The target is a ricin B lectin domain-containing protein from Mucoromycotina fungi. Its site consists of a helix near the end of the sequence, bearing charged and hydrophobic side chains, together with nearby loops.

Target sequence: MDEFPSGYFYIKSRNSGKVIDVDGASTKNDGKILIWTPKHNDDRDNQLWYYQDGFIANKYSGKVMDVRGGPLVDDAWICQYDRKEINDAQNQRWGYEDGFIYPLADPHMVLDVRGNSTADGTRVILHHKKFGYDNMNQLWDLTPAGQVRAEREVLFEADFE

The starting binder, a helical miniprotein of 84 residues: MSFKERLKDPKFRNEFLDRLLEILSSMPGFKNKEIAKELVREYKESGNSNMIKLFREIRSYMTDDEKNIFEDKGMVLAAEFKKR

In silico complex, binder last:
Amino acid sequence: MDEFPSGYFYIKSRNSGKVIDVDGASTKNDGKILIWTPKHNDDRDNQLWYYQDGFIANKYSGKVMDVRGGPLVDDAWICQYDRKEINDAQNQRWGYEDGFIYPLADPHMVLDVRGNSTADGTRVILHHKKFGYDNMNQLWDLTPAGQVRAEREVLFEADFE
Amino acid sequence: MSFKERLKDPKFRNEFLDRLLEILSSMPGFKNKEIAKELVREYKESGNSNMIKLFREIRSYMTDDEKNIFEDKGMVLAAEFKKR
């Protein structure tokens, strides 16, 4: 298993450069998880995640990435939900390896961008792992969160003073 | 001596600008790559040392993701050149 970043990070689709996002910055159980254009301002926290004890938790809501309904099956929707006890959390605990994000309970299943779409608002689903070509919609980069755009601009320019 | 003052030396500046061209060339999918590279070449040819102005012009042709990539690579480059 590859290492998750130790702080907050974006989960960026290699297919589109878009990031995993909680729809409407929801703080509720069953909040929809989708891809969206990255936000680099103070409104970005619903696109930031942290990894703890196998859970991928949203910075804004504090809820964790969850396979809706429990069963680890093709086309299951990914949502956010209150963290379960570890012994009951088979649908909420994740690993990362070779660009795939997979349930620890079933490494043959992975996070997938529904329909191989690149559009804002496309659902993230669970799907069996694709080997070979045309699997970019199942590959993710874990990009550590930087400072917001305005702060980045100031710090960048300061290096050249 | 500040980085700004060191950039008044044409040899130091032109080496830095050549490395900046390499960064721009390495950015896959950057749509305005050739415009950005031409701006760097104009500064190299004219002897203009105002890097802040150059960076603001280059970044005006970039998406936020492209800006982040460019800035990350540029900070690494600045650290390298400060050691010289």

All structures and binding outcomes here are computed, with each verdict resting on a predicted interface rather than a measurement. Each trial mutates the best design so far, called the incumbent. The starting binder cannot be placed reliably on the target.

## Trial 1: Position 3

If the binder undergoes Phe3 to Leu, its complex is predicted to form more readily. It now has a credible placement, with Leu3, in helix 1, against target Phe160. The smaller side chain may fit better, though there are no earlier contacts to compare. Leu3 is kept.

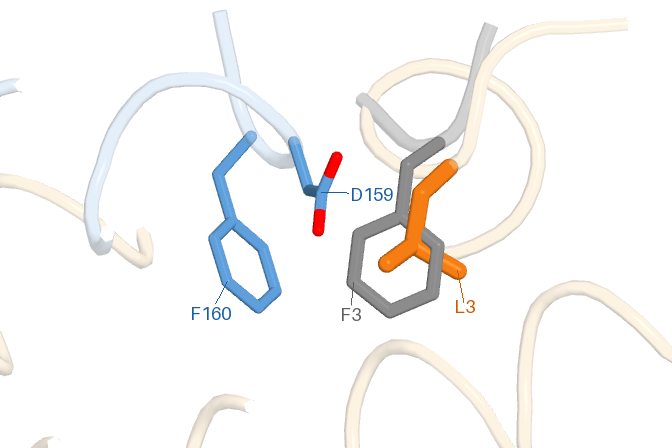
Phe3 to Leu, with the old side chain gray, the new one orange, and target Asp159 and Phe160 blue. Dashes in these pictures mark polar contacts in a single prediction; a bond that most other predictions lack is treated as absent in the text.

## Trial 2: Positions 52 and 68

Ile52 to Leu with Asn68 to Asp, compared with the incumbent, produces looser predicted binding. Ile52, in helix 4, touched target Glu157, Phe160 and Glu161, while Asn68, in helix 5, hydrogen-bonded to target Arg149 and Arg152. The variant has no dependable placement, and neither mutation can yet be blamed.

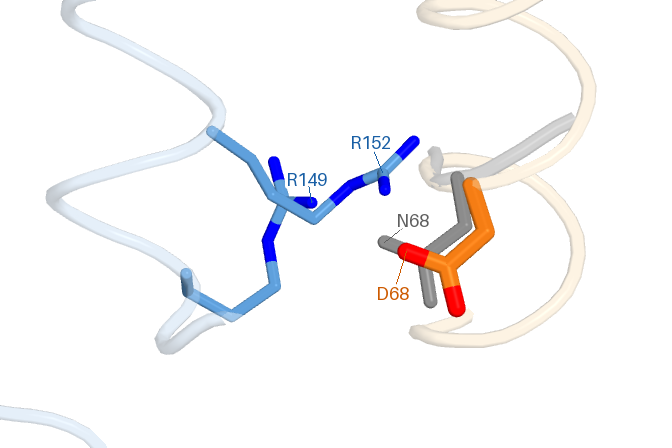
Asn68 to Asp, overlaid on the earlier complex beside target Arg149 and Arg152.

## Trial 3: Position 68

The modelled grip of the Asn68 to Asp variant loosens. This mutation alone is enough to make the placement uncertain. An acid near the target's arginines looks attractive, so the contacts do not explain the loss. Asn68 stays.

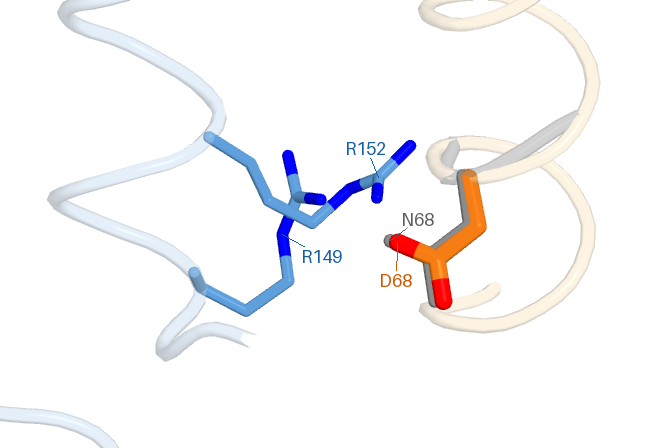
Asn68 to Asp alone, overlaid near target Arg149 and Arg152.

## Trial 4: Positions 59 and 70

Predicted binding, given Arg59 to His and Phe70 to Asp, drops sharply. Both original residues touched target Phe156, and Arg59 formed a salt bridge with target Glu157. No reliable complex remains. Losing the bridge or putting charge against an aromatic ring could each be responsible.

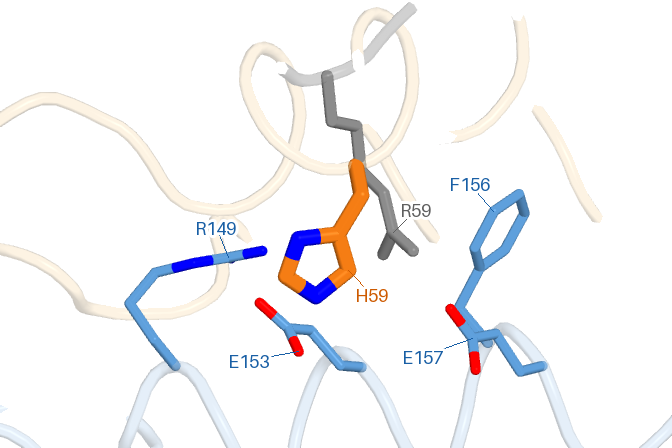
Arg59 to His, overlaid near target Arg149, Glu153, Phe156 and Glu157.

## Trial 5: Positions 52 and 55

With Ile52 to Leu and Phe55 to Leu, the complex is expected to form more readily. Both positions keep their target partners: Glu157, Phe160 and Glu161 for 52, and Phe156 and Phe160 for 55. Binder Lys4 now reaches target Phe160, while binder Arg56 and Arg59 settle against target Glu157, suggesting a closer fit. Both mutations are carried forward, their contributions unseparated.

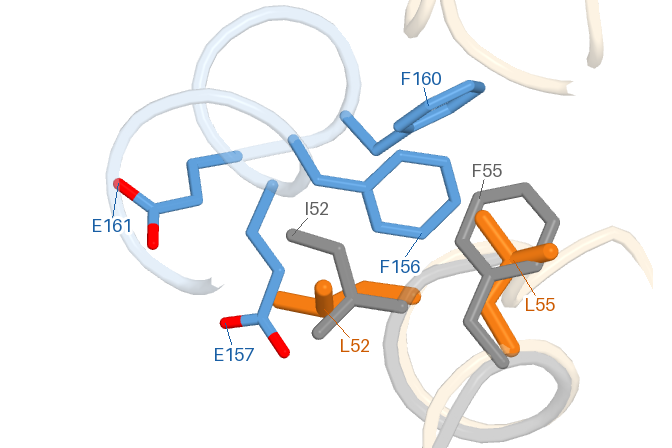
Ile52 to Leu and Phe55 to Leu, with target Phe156, Glu157, Phe160 and Glu161.

## Trial 6: Positions 1 and 68

Met1 to Glu with Asn68 to Asp produces looser computed binding than the incumbent. Position 1 makes no lasting target contact in either form. Asp68 forms salt bridges with target Arg149 and Arg152, while target Phe160 loses binder Met51 and gains Ala78. New salt bridges evidently do not guarantee improvement, and the pair is discarded.

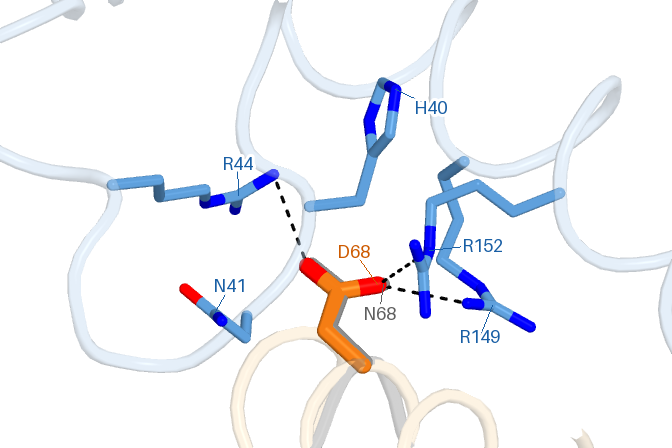
Asn68 to Asp, with target His40, Arg149 and Arg152.

## Trial 7: Positions 3 and 52

The predicted grip of the variant with Leu3 to Phe and Leu52 to Ile loosens. Both restored residues touch target Phe160, but binder Lys4, Leu7 and Met51 lose it. Poorer enclosure of that ring may outweigh new contacts from binder Ala78 and Lys82. The leucines stay.

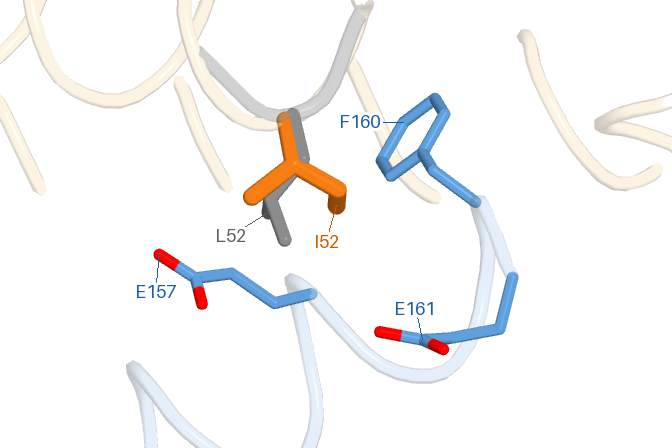
Leu52 to Ile, with target Glu157, Phe160 and Glu161.

## Trial 8: Positions 68 and 71

Modelled binding, given Asn68 to Leu and Glu71 to Met, drops. Met71 lies along target Arg152, Glu153 and Phe156, and Leu68 touches target Arg149 and Arg152. Those arginines lose both the hydrogen bonds of Asn68 and the salt bridges of Glu71, which may leave them short of polar partners.

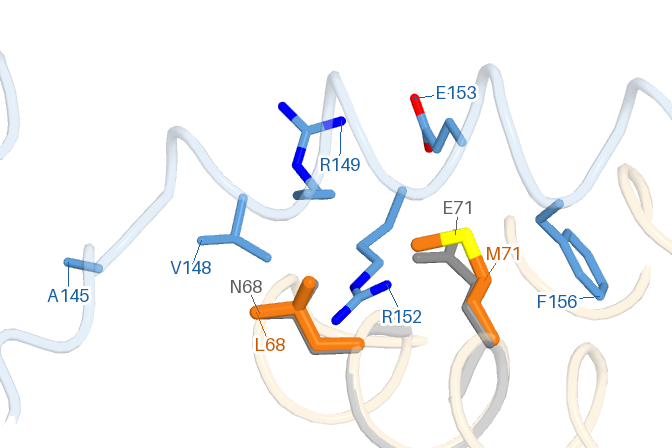
Asn68 to Leu and Glu71 to Met, with target Arg149, Arg152, Glu153 and Phe156.

## Trial 9: Positions 3 and 82

If the binder undergoes Leu3 to Tyr and Lys82 to Leu, its complex is predicted to form less readily. Its placement becomes uncertain. Tyrosine may fit poorly beside target Phe160, and leucine cannot replace the salt bridge from Lys82 to target Asp159. Either could matter.

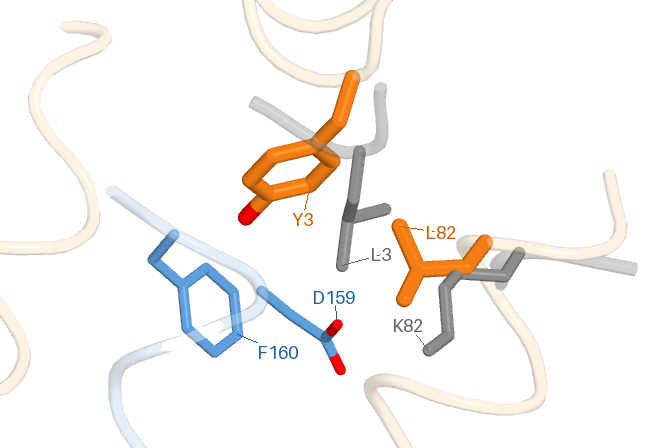
Leu3 to Tyr and Lys82 to Leu, overlaid near target Asp159 and Phe160.

## Trial 10: Positions 59 and 71

Arg59 to Leu with Glu71 to Met produces looser predicted binding than the incumbent. Leu59 removes a positive charge near target Arg149 but gives up the bridge to target Glu157, and Met71 forfeits those to target Arg149 and Arg152. A new bridge from binder Lys67 to target Glu153 apparently cannot compensate.

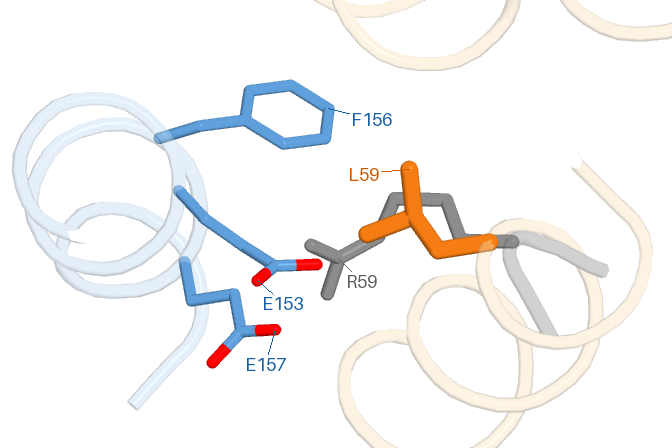
Arg59 to Leu, with target Glu153, Phe156 and Glu157.

## Trial 11: Positions 68 and 71

The computed grip of the variant with Asn68 to Asp and Glu71 to Ile tightens greatly. Ile71 trades salt bridges for packing along target Arg152, Glu153 and Phe156. Asp68 leaves target Arg152 and pairs with Arg44 and Arg149. Helix 5 also gains other contacts: Asp64 makes a backbone hydrogen bond with target Arg149, Asp65 bridges to target Lys59, and Ile69 meets target Asp42.

Every earlier Asp68 variant retained Glu71. Plausibly, the neighboring acids competed for the same arginines, whereas an acid and a hydrophobic residue complement each other. Both mutations enter the incumbent.

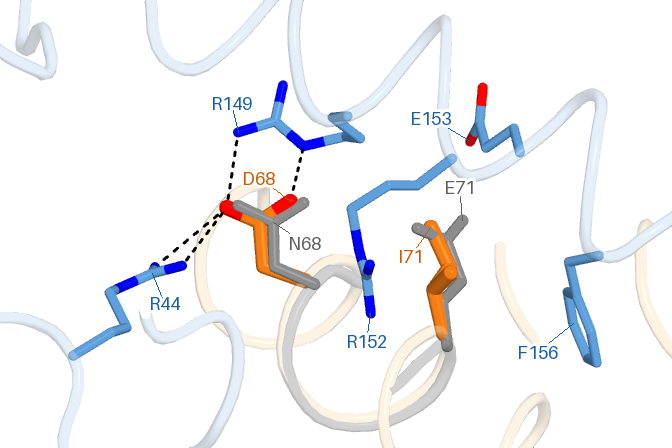
Asn68 to Asp and Glu71 to Ile, with target Arg44, Arg149, Arg152, Glu153 and Phe156.

## Trial 12: Positions 3 and 71

Predicted binding, given Leu3 to Phe and Ile71 to Glu, drops steeply. Phe3 still touches target Phe160 and adds Asp159. Glu71 regains its bridges to target Arg149 and Arg152, but binder Asp64 loses its bonds to Arg149. This fits competition among acids, although the trial does not isolate position 71.

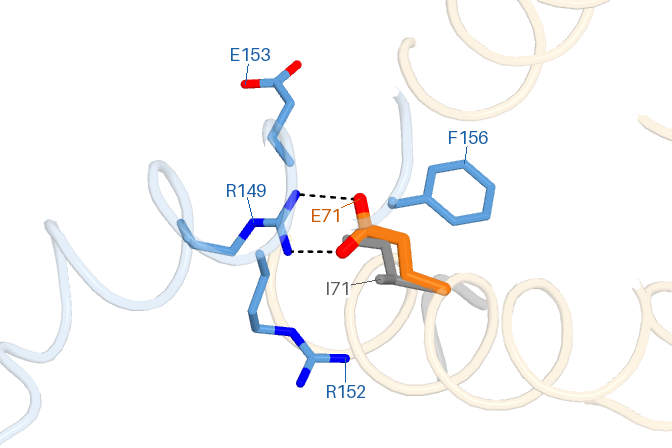
Ile71 to Glu, with target Arg149, Arg152, Glu153 and Phe156.

## Trial 13: Positions 3 and 52

With Leu3 to Phe and Leu52 to Ile, the complex is expected to form about as readily. Phe3 retains target Phe160, and Ile52 adds target Phe160 and Glu161, while some packing elsewhere is lost. The same pair hurt in trial 7, so its effect depends on the surrounding sequence. The incumbent stays.

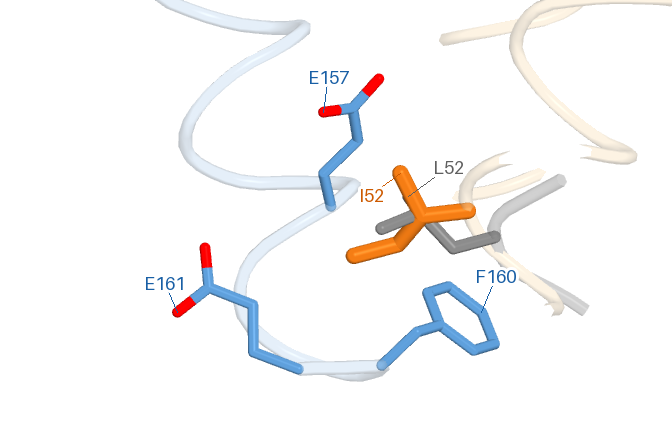
Leu52 to Ile, beside target Glu157, Phe160 and Glu161.

## Trial 14: Position 52

Leu52 to Ile alone produces roughly equivalent modelled binding and is not adopted. Its added contacts with target Phe160 and Glu161 may offset packing lost by binder Arg59, Phe70 and Ala78. Comparison with trial 13 suggests that Phe3 is now nearly neutral, pointing to Glu71 as the main liability in trial 12.

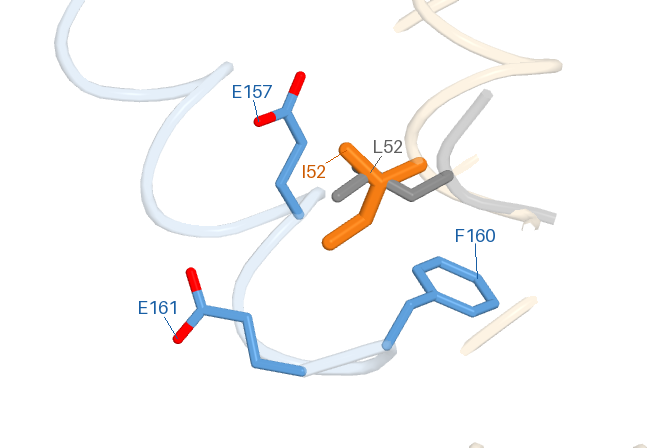
Leu52 to Ile alone, with target Glu157, Phe160 and Glu161.

## Trial 15: Position 68

The predicted grip of the Asp68 to Tyr variant loosens greatly. Tyrosine reaches target Ala145 and Val148 and hydrogen-bonds to the target backbone, but sacrifices the salt bridges to target Arg44 and Arg149. Binder Asp64 also loses its backbone hydrogen bond. A compact acid seems to suit this spot better than a broad ring.

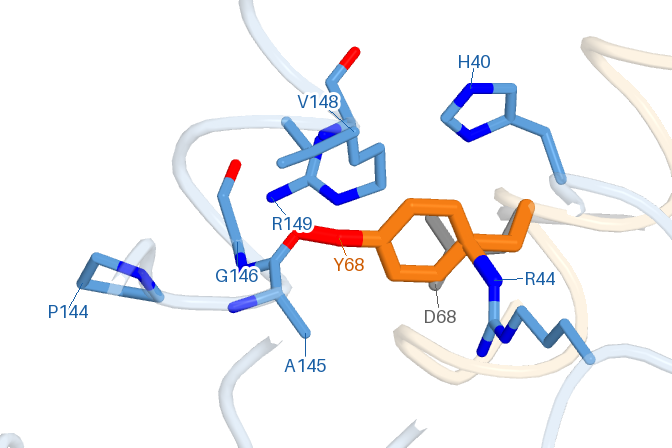
Asp68 to Tyr, with target Arg44, Ala145, Val148 and Arg149.

## Trial 16: Position 69

Computed binding, given Ile69 to Gln, drops sharply. Either side chain touches target Asp42, so the local contact does not explain it. Binder Asp64 loses its backbone hydrogen bond with target Arg149, and binder Met75 leaves target Leu155, suggesting that Ile69 helps position helix 5.

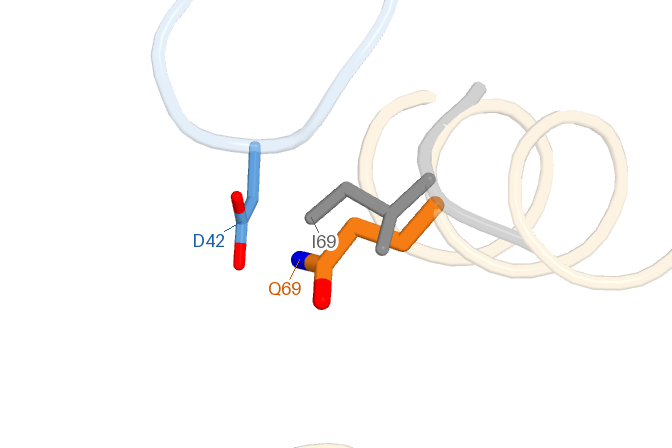
Ile69 to Gln, with target Asp42.

## What the target wants

The best design comes from trial 11 and is predicted to bind far better than the start. It carries Phe3 to Leu, Ile52 to Leu, Phe55 to Leu, Asn68 to Asp and Glu71 to Ile.

Final sequence: MSLKERLKDPKFRNEFLDRLLEILSSMPGFKNKEIAKELVREYKESGNSNMLKLLREIRSYMTDDEKDIFIDKGMVLAAEFKKR

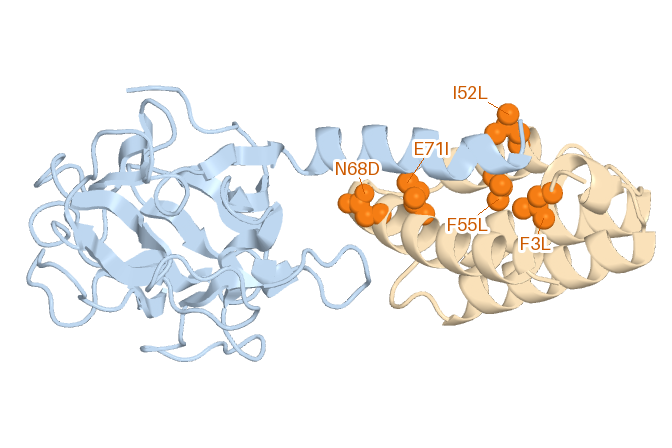
The final complex, with the target pale blue, the binder pale orange and the mutated side chains as orange spheres.

The predictions favor hydrophobic cover for the target's phenylalanines. Binder Leu3, Leu7, Phe16, Met51, Leu55 and Ala78 surround target Phe160, while binder Leu55, Phe70, Ile71 and Met75 meet target Phe156. In the final setting, position 52 accepts Leu or Ile, and position 3 appears to tolerate Phe.

Around this core, they favor complementary charges. Binder Arg56, Arg59 and Lys82 face the target's acidic Glu153, Glu157 and Asp159, and binder Asp64, Asp65, Asp68 and Asp72 face its basic Arg44, Lys59, Arg149 and Arg152. The strongest lesson is to pair Asp68 with Ile71 while retaining Ile69.

The predictions disfavor acids at both 68 and 71, Tyr at 68 and Gln at 69. On the weaker evidence of paired mutations, they also disfavor making both 68 and 71 hydrophobic, putting an acid at 70, and removing the positive charge at 59 or 82.